User: An arginine, standing on a loop just two places from another, marks this positively charged site on bacterial aspartate 1-decarboxylase.

The target sequence is: MLREMLGGKIHSATLTETRLDYEGSCAVDRDLLDAAGIAVYERVHIYNINNGNRLDTYAIPAKRGSGKIGLNGAAARLGQAGDKVIIASYVQISDEELPKHRCKVVLVDGRNRVTKLISHKSERPK

The starting 77-residue minibinder is: GLPDEFEVDIEEFMEAAERGDRESLVRIVELLAEVDLDGIAEGAEERAEDPELDPDDREFHRRLARAIRLALRFARQ

Modelled complex:
């Protein structure tokens, strides 16, 4: 049986830009992607804390250390610069893999610099 | 192996490096084994010298790069 489990999450990051005339994607500072264990082109879910919008798209890298987080294409309609977002990636994990699965949570400051890295081992309830 | 749950606070990490706390730095590298620390340090070194950033941002990146470089040096011997 496959379970959809949190892989990585960037919590309460600030959108820095939106670009309506681009191919749909979410640009994320590569340092944040690395910290959360999110690959380039991996599917990400974005939850906008300010307005409640939710969408999914794929991650593309922004310059390391830039703090850039951008919504491109149709996604740009779902937020504005200054909004707080959660960026999460989910992975499908088998029952055999589950005891070894870990998720990663990245906390950031107002400039989207990493302040804390958290890792939790997943475990199926008895 | 890794503990079931851990966290790394970045300010504490940078402060440990500034104190030369080898034991803490080696432990942090072990906890972050799957993170591309070399890539993060390289990017931070570039931003530490970026004149378009304000001084506080440049200093943050300088501290981070130094912490990672020192930690990797200790972890590699």
């Amino acid at each position: 049986m496959l379970r959809e489990m949190l892989g990585g999450k960037i919590h309460s990051a600030t959108l820095t830009e939106t670009r309506l005339d681009y191919e749909g994607s979410c640009a994320v500072d590569r340092d944040l992607l690395d910290a959360a264990g999110i690959a380039v082109y991996e599917r990400v879910h974005i939850y906008n804390i300010n307005n409640g919008n939710r969408l999914d798209t794929y991650a593309i890298p922004a310059k390391r250390g830039s703090g850039k987080i951008g919504l491109n294409g149709a996604a740009a309609r779902l937020g504005q610069a200054g909004d707080k977002v959660i960026i999460a990636s989910y992975v499908q994990i088998s029952d055999e893999e589950l005891p070894k699965h870990r998720c990663k949570v990245v906390l950031v400051d107002g400039r989207n610099r990493v302040t804390k890295l958290i890792s939790h081992k997943s475990e199926r309830p008895k | 192996g890794l503990p079931d749950e851990f966290e790394v606070d970045i300010e504490e990490f940078m402060e440990a490096a500034e104190r030369g706390d080898r034991e803490s730095l080696v432990r942090i590298v072990e906890l972050l084994a799957e993170v591309d620390l070399d890539g993060i340090a390289e990017g931070a070194e570039e931003r530490a010298e970026d004149p378009e950033l304000d001084p506080d941002d440049r200093e943050f990146h300088r501290r981070l790069a130094r912490a990672i470089r020192l930690a990797l040096r200790f972890a590699r011997q």

How do they meet?

Expert: The binder's first strand pairs with the target strand running from Thr115 to Lys121, while its fourth helix lies against target Arg111 and Arg113. Every structure and effect on binding here is computed rather than measured. Each step mutates the template, meaning the best binder so far.

User: Is Ile10Val+Asp54Phe+Phe60His likely to gain or lose affinity?

Expert: Likely neither, so the template stays. Val10 keeps isoleucine's contacts with target Val114 and Thr115, and His60 still rests on target Arg113. Loop position 54 loses its salt bridge to target Arg111, but binder Asp56 forms one, perhaps compensating.

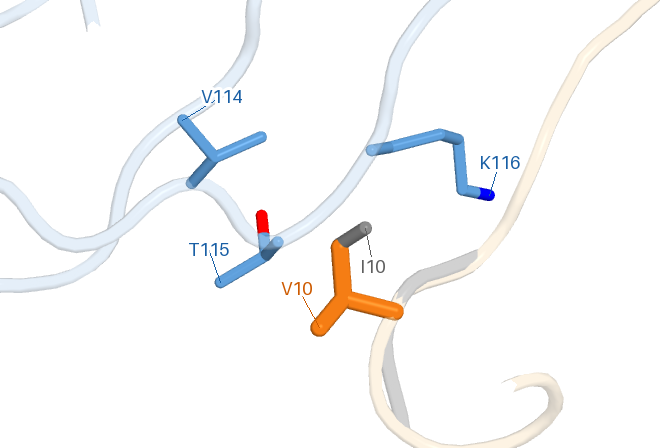
Ile10Val is shown with the old side chain gray, the new one orange, and target Val114, Thr115 and Lys116 blue. Dashes in these pictures mark polar contacts in a single prediction; the description keeps to bonds found in a majority of the models.

User: What does Asp4Tyr+Glu7Phe+Asp57Lys do to affinity?

Expert: It sharply lowers predicted affinity. In the template, Asp4 contacts target Arg102 and Lys121, Glu7 pairs with target Lys116, and Asp57 with target Arg111 and Arg113. The variant cannot be placed reliably. Lysine facing arginines may be repelled, but no mutation is isolated here.

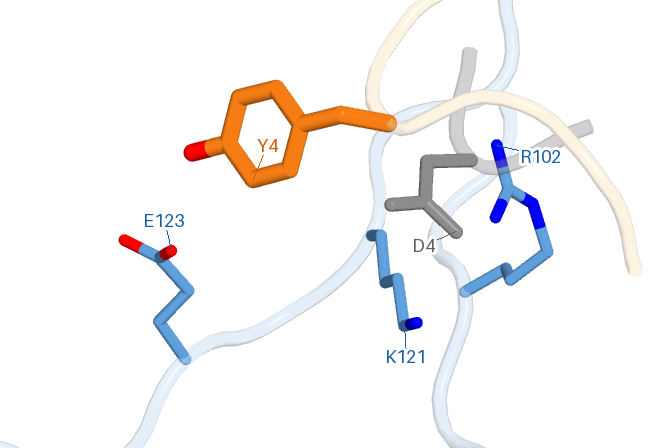
Asp4Tyr is shown with target Arg102, Lys121 and Glu123.

User: Would Glu7Ala+Glu46Ala+Asp57Glu compromise the binder's hold?

Expert: Unlikely; the modelled hold stays about the same. Ala7 still touches target Lys116 without the salt bridge, and position 46 loses only a glancing contact with target Lys63. Glu57 bridges to target Arg111 alone, which appears sufficient.

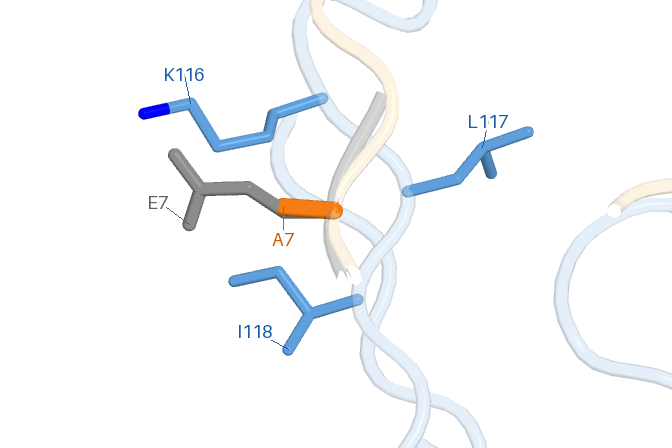
Glu7Ala appears beside target Lys116, Leu117 and Ile118.

User: What happens to affinity with Glu5Asp+Ile40Asn+Glu46Asp?

Expert: It is predicted to hold steady. Strand position 5 trades packing against target His120 for a hydrogen bond. In the third helix, Asn40 loses most of the contact with target Asp31, and Asp46 no longer grazes target Lys63.

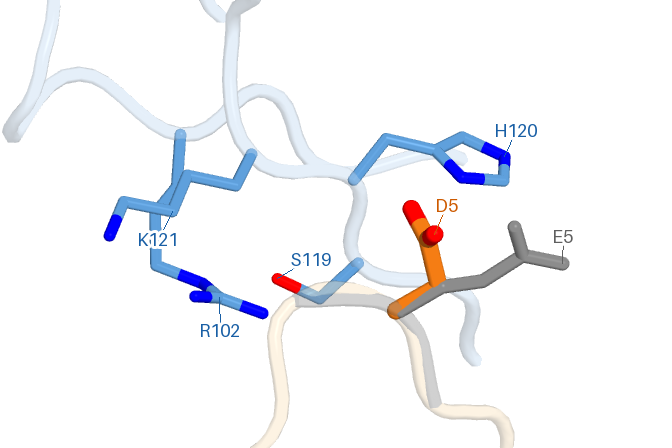
Glu5Asp appears with target Ser119, His120 and Lys121.

User: Is Phe6Ile+Glu7Ser+Asp9Glu likely to gain or lose affinity?

Expert: Neither is expected. Ile6 retains phenylalanine's packing on target Arg102 and Ser119, and the backbone bond to the latter. The salt bridge to target Lys116 passes along the binder strand from position 7 to Glu9.

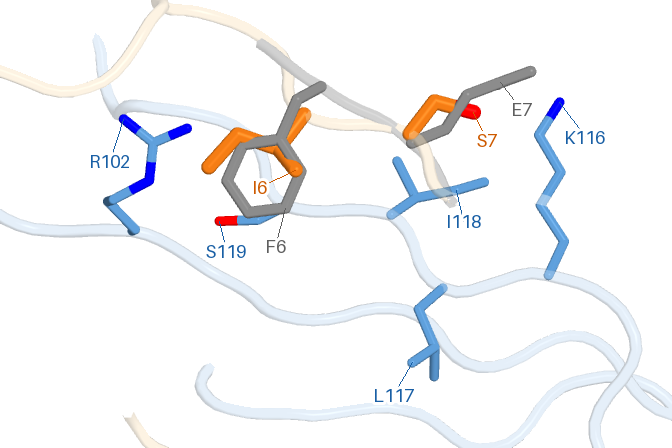
Phe6Ile+Glu7Ser is shown with target Arg102 and Lys116 through Ser119.

User: What does Val8Phe do to affinity?

Expert: It greatly lowers predicted affinity. Binder Val8 shares a backbone hydrogen bond with target Leu117, whereas the variant has no trustworthy bound position. The ring may be too bulky for the strands to pair.

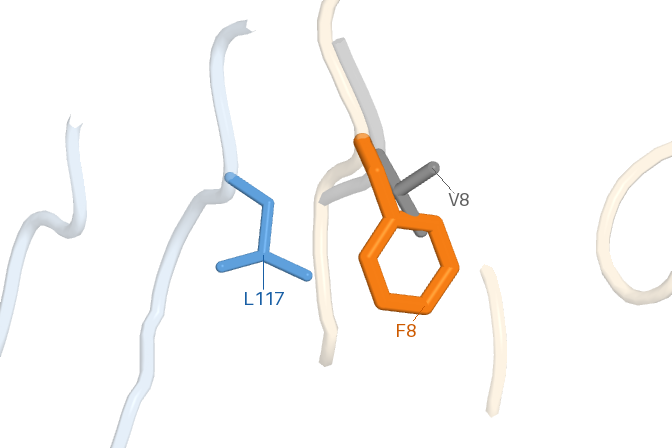
Val8Phe appears beside target Leu117.

User: Would Asp57Tyr compromise the hold?

Expert: Yes, severely, by prediction. Tyrosine lies against target Arg111 and Arg113 but cannot make aspartate's salt bridges. Since glutamate is tolerated, negative charge seems to be what this fourth-helix position needs.

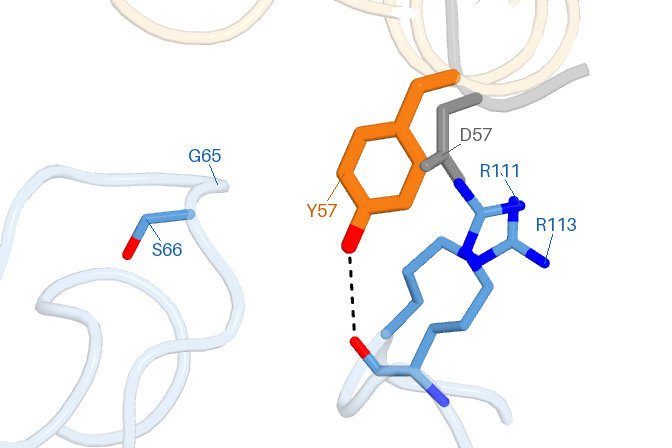
Asp57Tyr is shown with target Gly65, Ser66, Arg111 and Arg113.

User: What happens to affinity when Phe60Trp is introduced?

Expert: Predicted affinity rises, and this variant becomes the template. Both rings rest on target Arg113. The broad, electron-rich indole plausibly suits arginine's flat, charged group better than phenylalanine or histidine does.

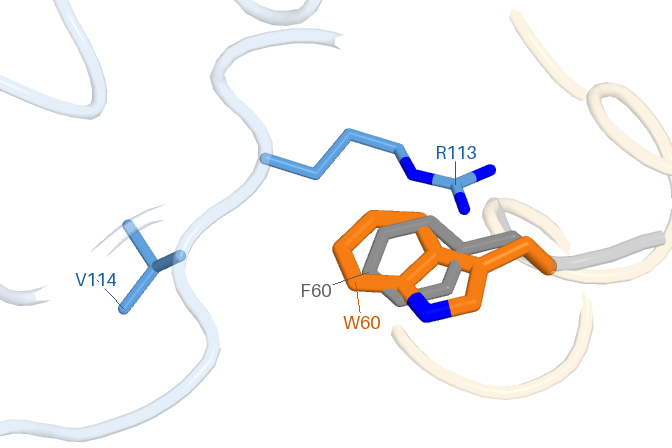
Phe60Trp appears beside target Arg113 and Val114.

User: Is Gly39Tyr+Ile40Arg+His61Leu likely to gain or lose affinity?

Expert: It is predicted to lose a great deal. Tyr39 meets target Arg64 more fully than glycine, and Arg40 adds a hydrogen bond to target Asp31's backbone, but Leu61 loses histidine's contact with target Gly65. Binder Phe6 also loses its packing, and binder Glu34 its bridge to target Lys104, suggesting that the whole binder shifts.

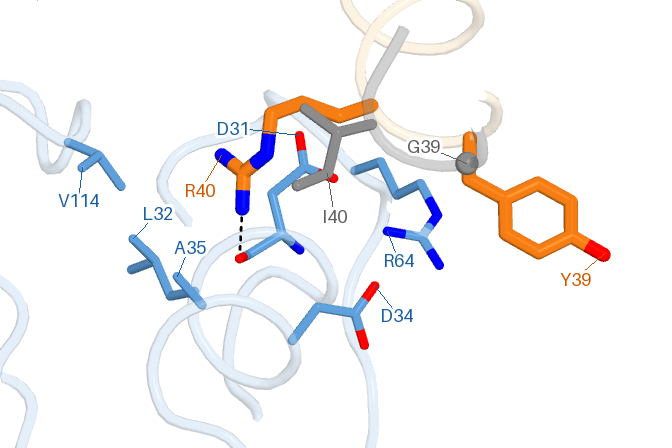
Gly39Tyr+Ile40Arg is shown with target Asp31, Asp34 and Arg64.

User: What does Glu5Thr do to affinity?

Expert: Nothing meaningful is predicted, so it is not kept. Threonine, generally comfortable in strands, preserves the packing on target His120 and adds a hydrogen bond without evident benefit.

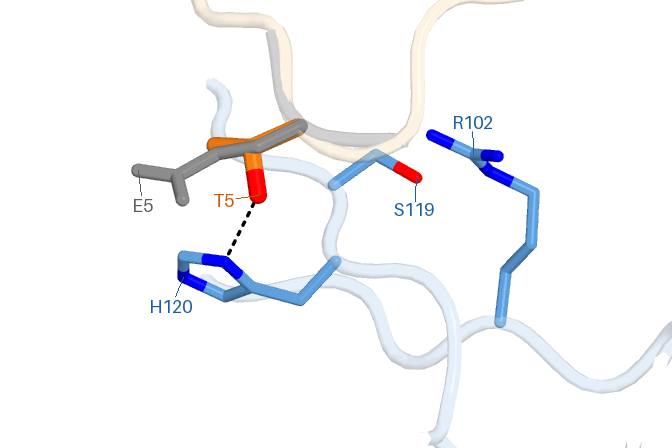
Glu5Thr appears with target Arg102, Ser119 and His120.

User: Would Glu5Asn+Asp36Glu+Glu46Arg compromise the hold?

Expert: Yes, the modelled hold weakens. Asn5 adds a hydrogen bond to target His120, but loop position 36 loses its salt bridge to target Arg64, and position 46 its faint contact with target Lys63. Binder Arg47 and His61 also lose packing on target Ser66 and Gly65, so loosening along that target loop may be responsible.

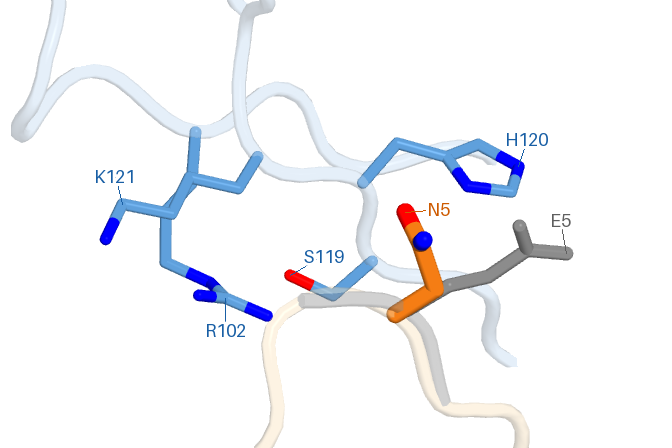
Glu5Asn is shown with target Ser119, His120 and Lys121.

User: What happens to affinity with Ala17Gly?

Expert: Computed affinity holds steady. Glycine can destabilize helices, but neither residue at this first-helix position makes lasting contact with the target.

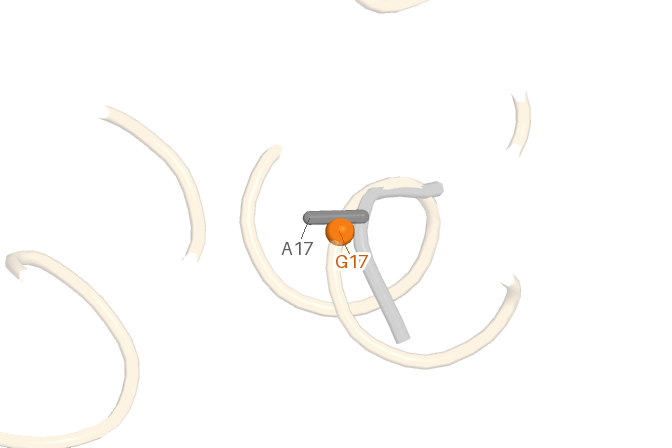
Ala17Gly is shown with no target residue near enough to draw.

User: Is Val8Ile+Glu34Asp+Asp56Glu likely to gain or lose affinity?

Expert: A gain is predicted, and all three mutations enter the template. Ile8 keeps the backbone bond to target Leu117, while binder Asp34 loses the bridge to target Lys104. Glu56 forms salt bridges with target Arg111 and Arg113, where the template's aspartate has no stable contact. Its longer reach is a plausible cause, though this step does not isolate it.

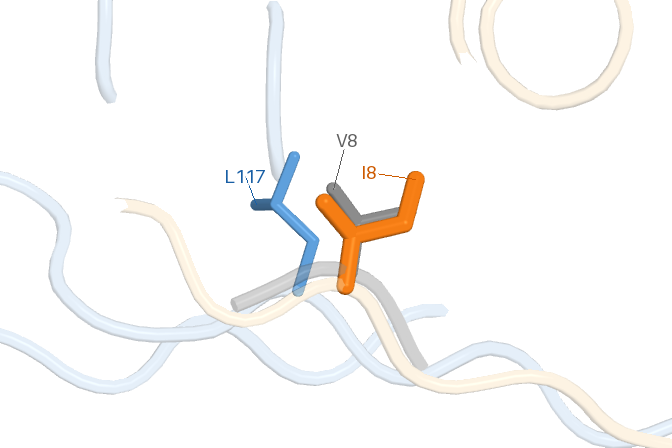
Val8Ile appears beside target Leu117.

User: What does Glu5Thr do to affinity on this template?

Expert: Predicted affinity hardly moves, and the template stays. Threonine again adds a hydrogen bond to target His120, and binder Asp4 and Phe6 recover contacts with target Arg102 lost in the previous step.

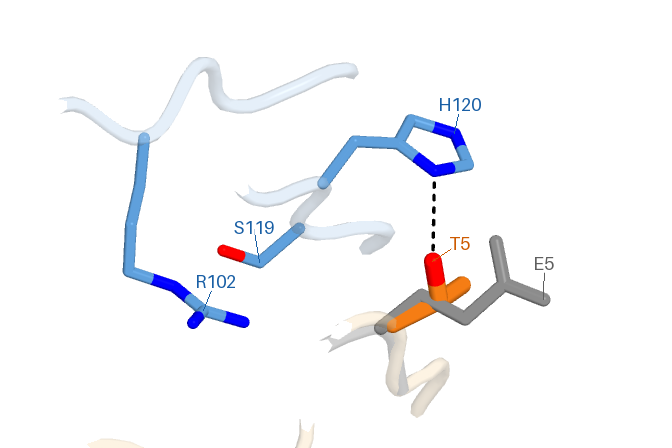
Glu5Thr is shown with target Arg102, Ser119 and His120.

User: Would Asp34Ala+Asp54Glu+Glu56Arg compromise the hold?

Expert: Yes, it is expected to weaken. Ala34 only brushes target Lys104, as aspartate does. Glu54 loses the bridge to target Arg111, and Arg56 those to target Arg111 and Arg113. Disrupting the acidic patch facing these arginines is the likely explanation.

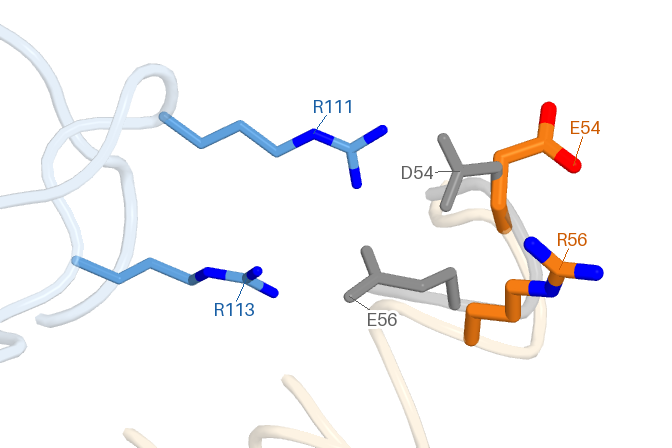
Asp54Glu+Glu56Arg appears with target Arg111 and Arg113.

User: What happens to affinity with Leu32Met?

Expert: It holds steady in the prediction. Both side chains reach from the second helix to target Leu117, and either hydrophobic shape seems adequate.

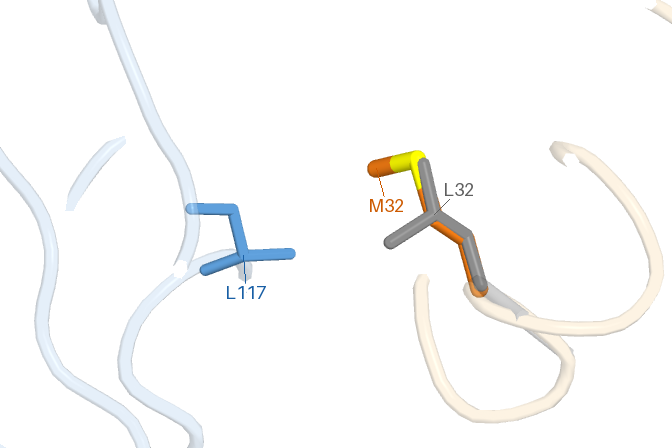
Leu32Met is shown beside target Leu117.

User: Is Glu5Thr+Ile8Val+Glu15Arg likely to gain or lose affinity?

Expert: Neither, by prediction. Thr5 adds its bond to target His120, Val8 keeps the backbone pairing with target Leu117, and position 15 stays off the interface. This suggests that valine and isoleucine serve similarly at position 8.

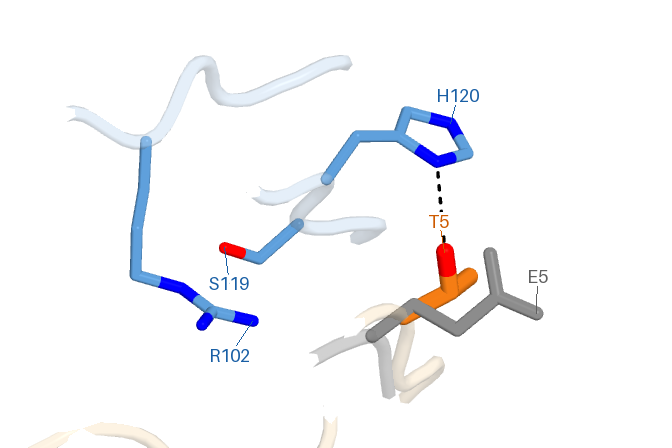
Glu5Thr appears near target Arg102, Ser119 and His120.

User: What does Glu5Thr+Glu7Met+Leu53Val do to affinity?

Expert: It raises predicted affinity, and all three mutations join the template. Met7 packs against target Lys116 and Ile118 without glutamate's salt bridge, which binder Asp9 takes over. Thr5 bonds to target His120, and loop position 53 remains out of contact. Binder His61 gains packing on target Arg113, while binder Asp57 loses its bridge to target Arg111. Methionine's nonpolar surface may help, but its share cannot be separated.

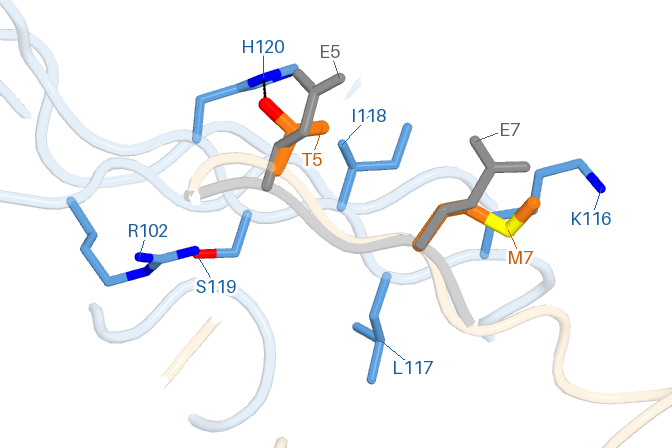
Glu5Thr+Glu7Met is shown with target Lys116, Ile118 and His120.

User: Would Asp9Asn compromise the hold?

Expert: Unlikely; the modelled hold is about the same, and the template stays. The neutral amide gives up the salt bridge and only skims target Thr115 and Lys116, so that bridge appears dispensable.

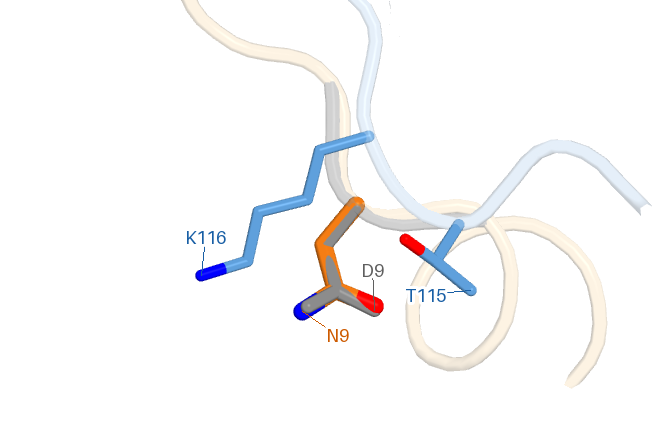
Asp9Asn appears beside target Thr115 and Lys116.

User: Which design is best overall?

Expert: The one carrying Glu5Thr+Glu7Met+Val8Ile+Glu34Asp+Leu53Val+Asp56Glu+Phe60Trp is predicted to bind far better than the start, with a confidently modelled interface.

Its sequence is: GLPDTFMIDIEEFMEAAERGDRESLVRIVELLADVDLDGIAEGAEERAEDPEVDPEDREWHRRLARAIRLALRFARQ

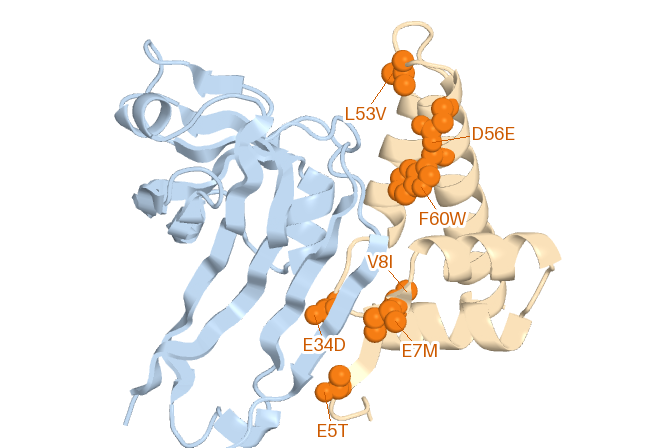
The final complex shows the target in pale blue and the binder in pale orange, with side chains that differ from the start as orange spheres.

User: What does this target want from a binder?

Expert: The predictions favor a paired strand together with an acidic, aromatic patch. Binder positions 4, 6, 8 and 10 make backbone bonds to target Lys121, Ser119, Leu117 and Thr115. Position 8 suits a compact, branched valine or isoleucine, whereas positions 5, 7 and 9 accept varied side chains.

Facing target Arg111 and Arg113, the predictions favor aspartate at binder position 54, glutamate at 56, an acid at 57 and tryptophan at 60, the only gain traced to a single mutation. Binder Asp36 and His61 appear worth keeping against target Arg64 and Gly65, as does a hydrophobic residue at 32 against target Leu117.

They argue against phenylalanine at binder position 8 and against losing the acid at 57. Less certainly, since these mutations come in groups, they also disfavor positive charges facing the target's arginines and added bulk at binder positions 39 and 40.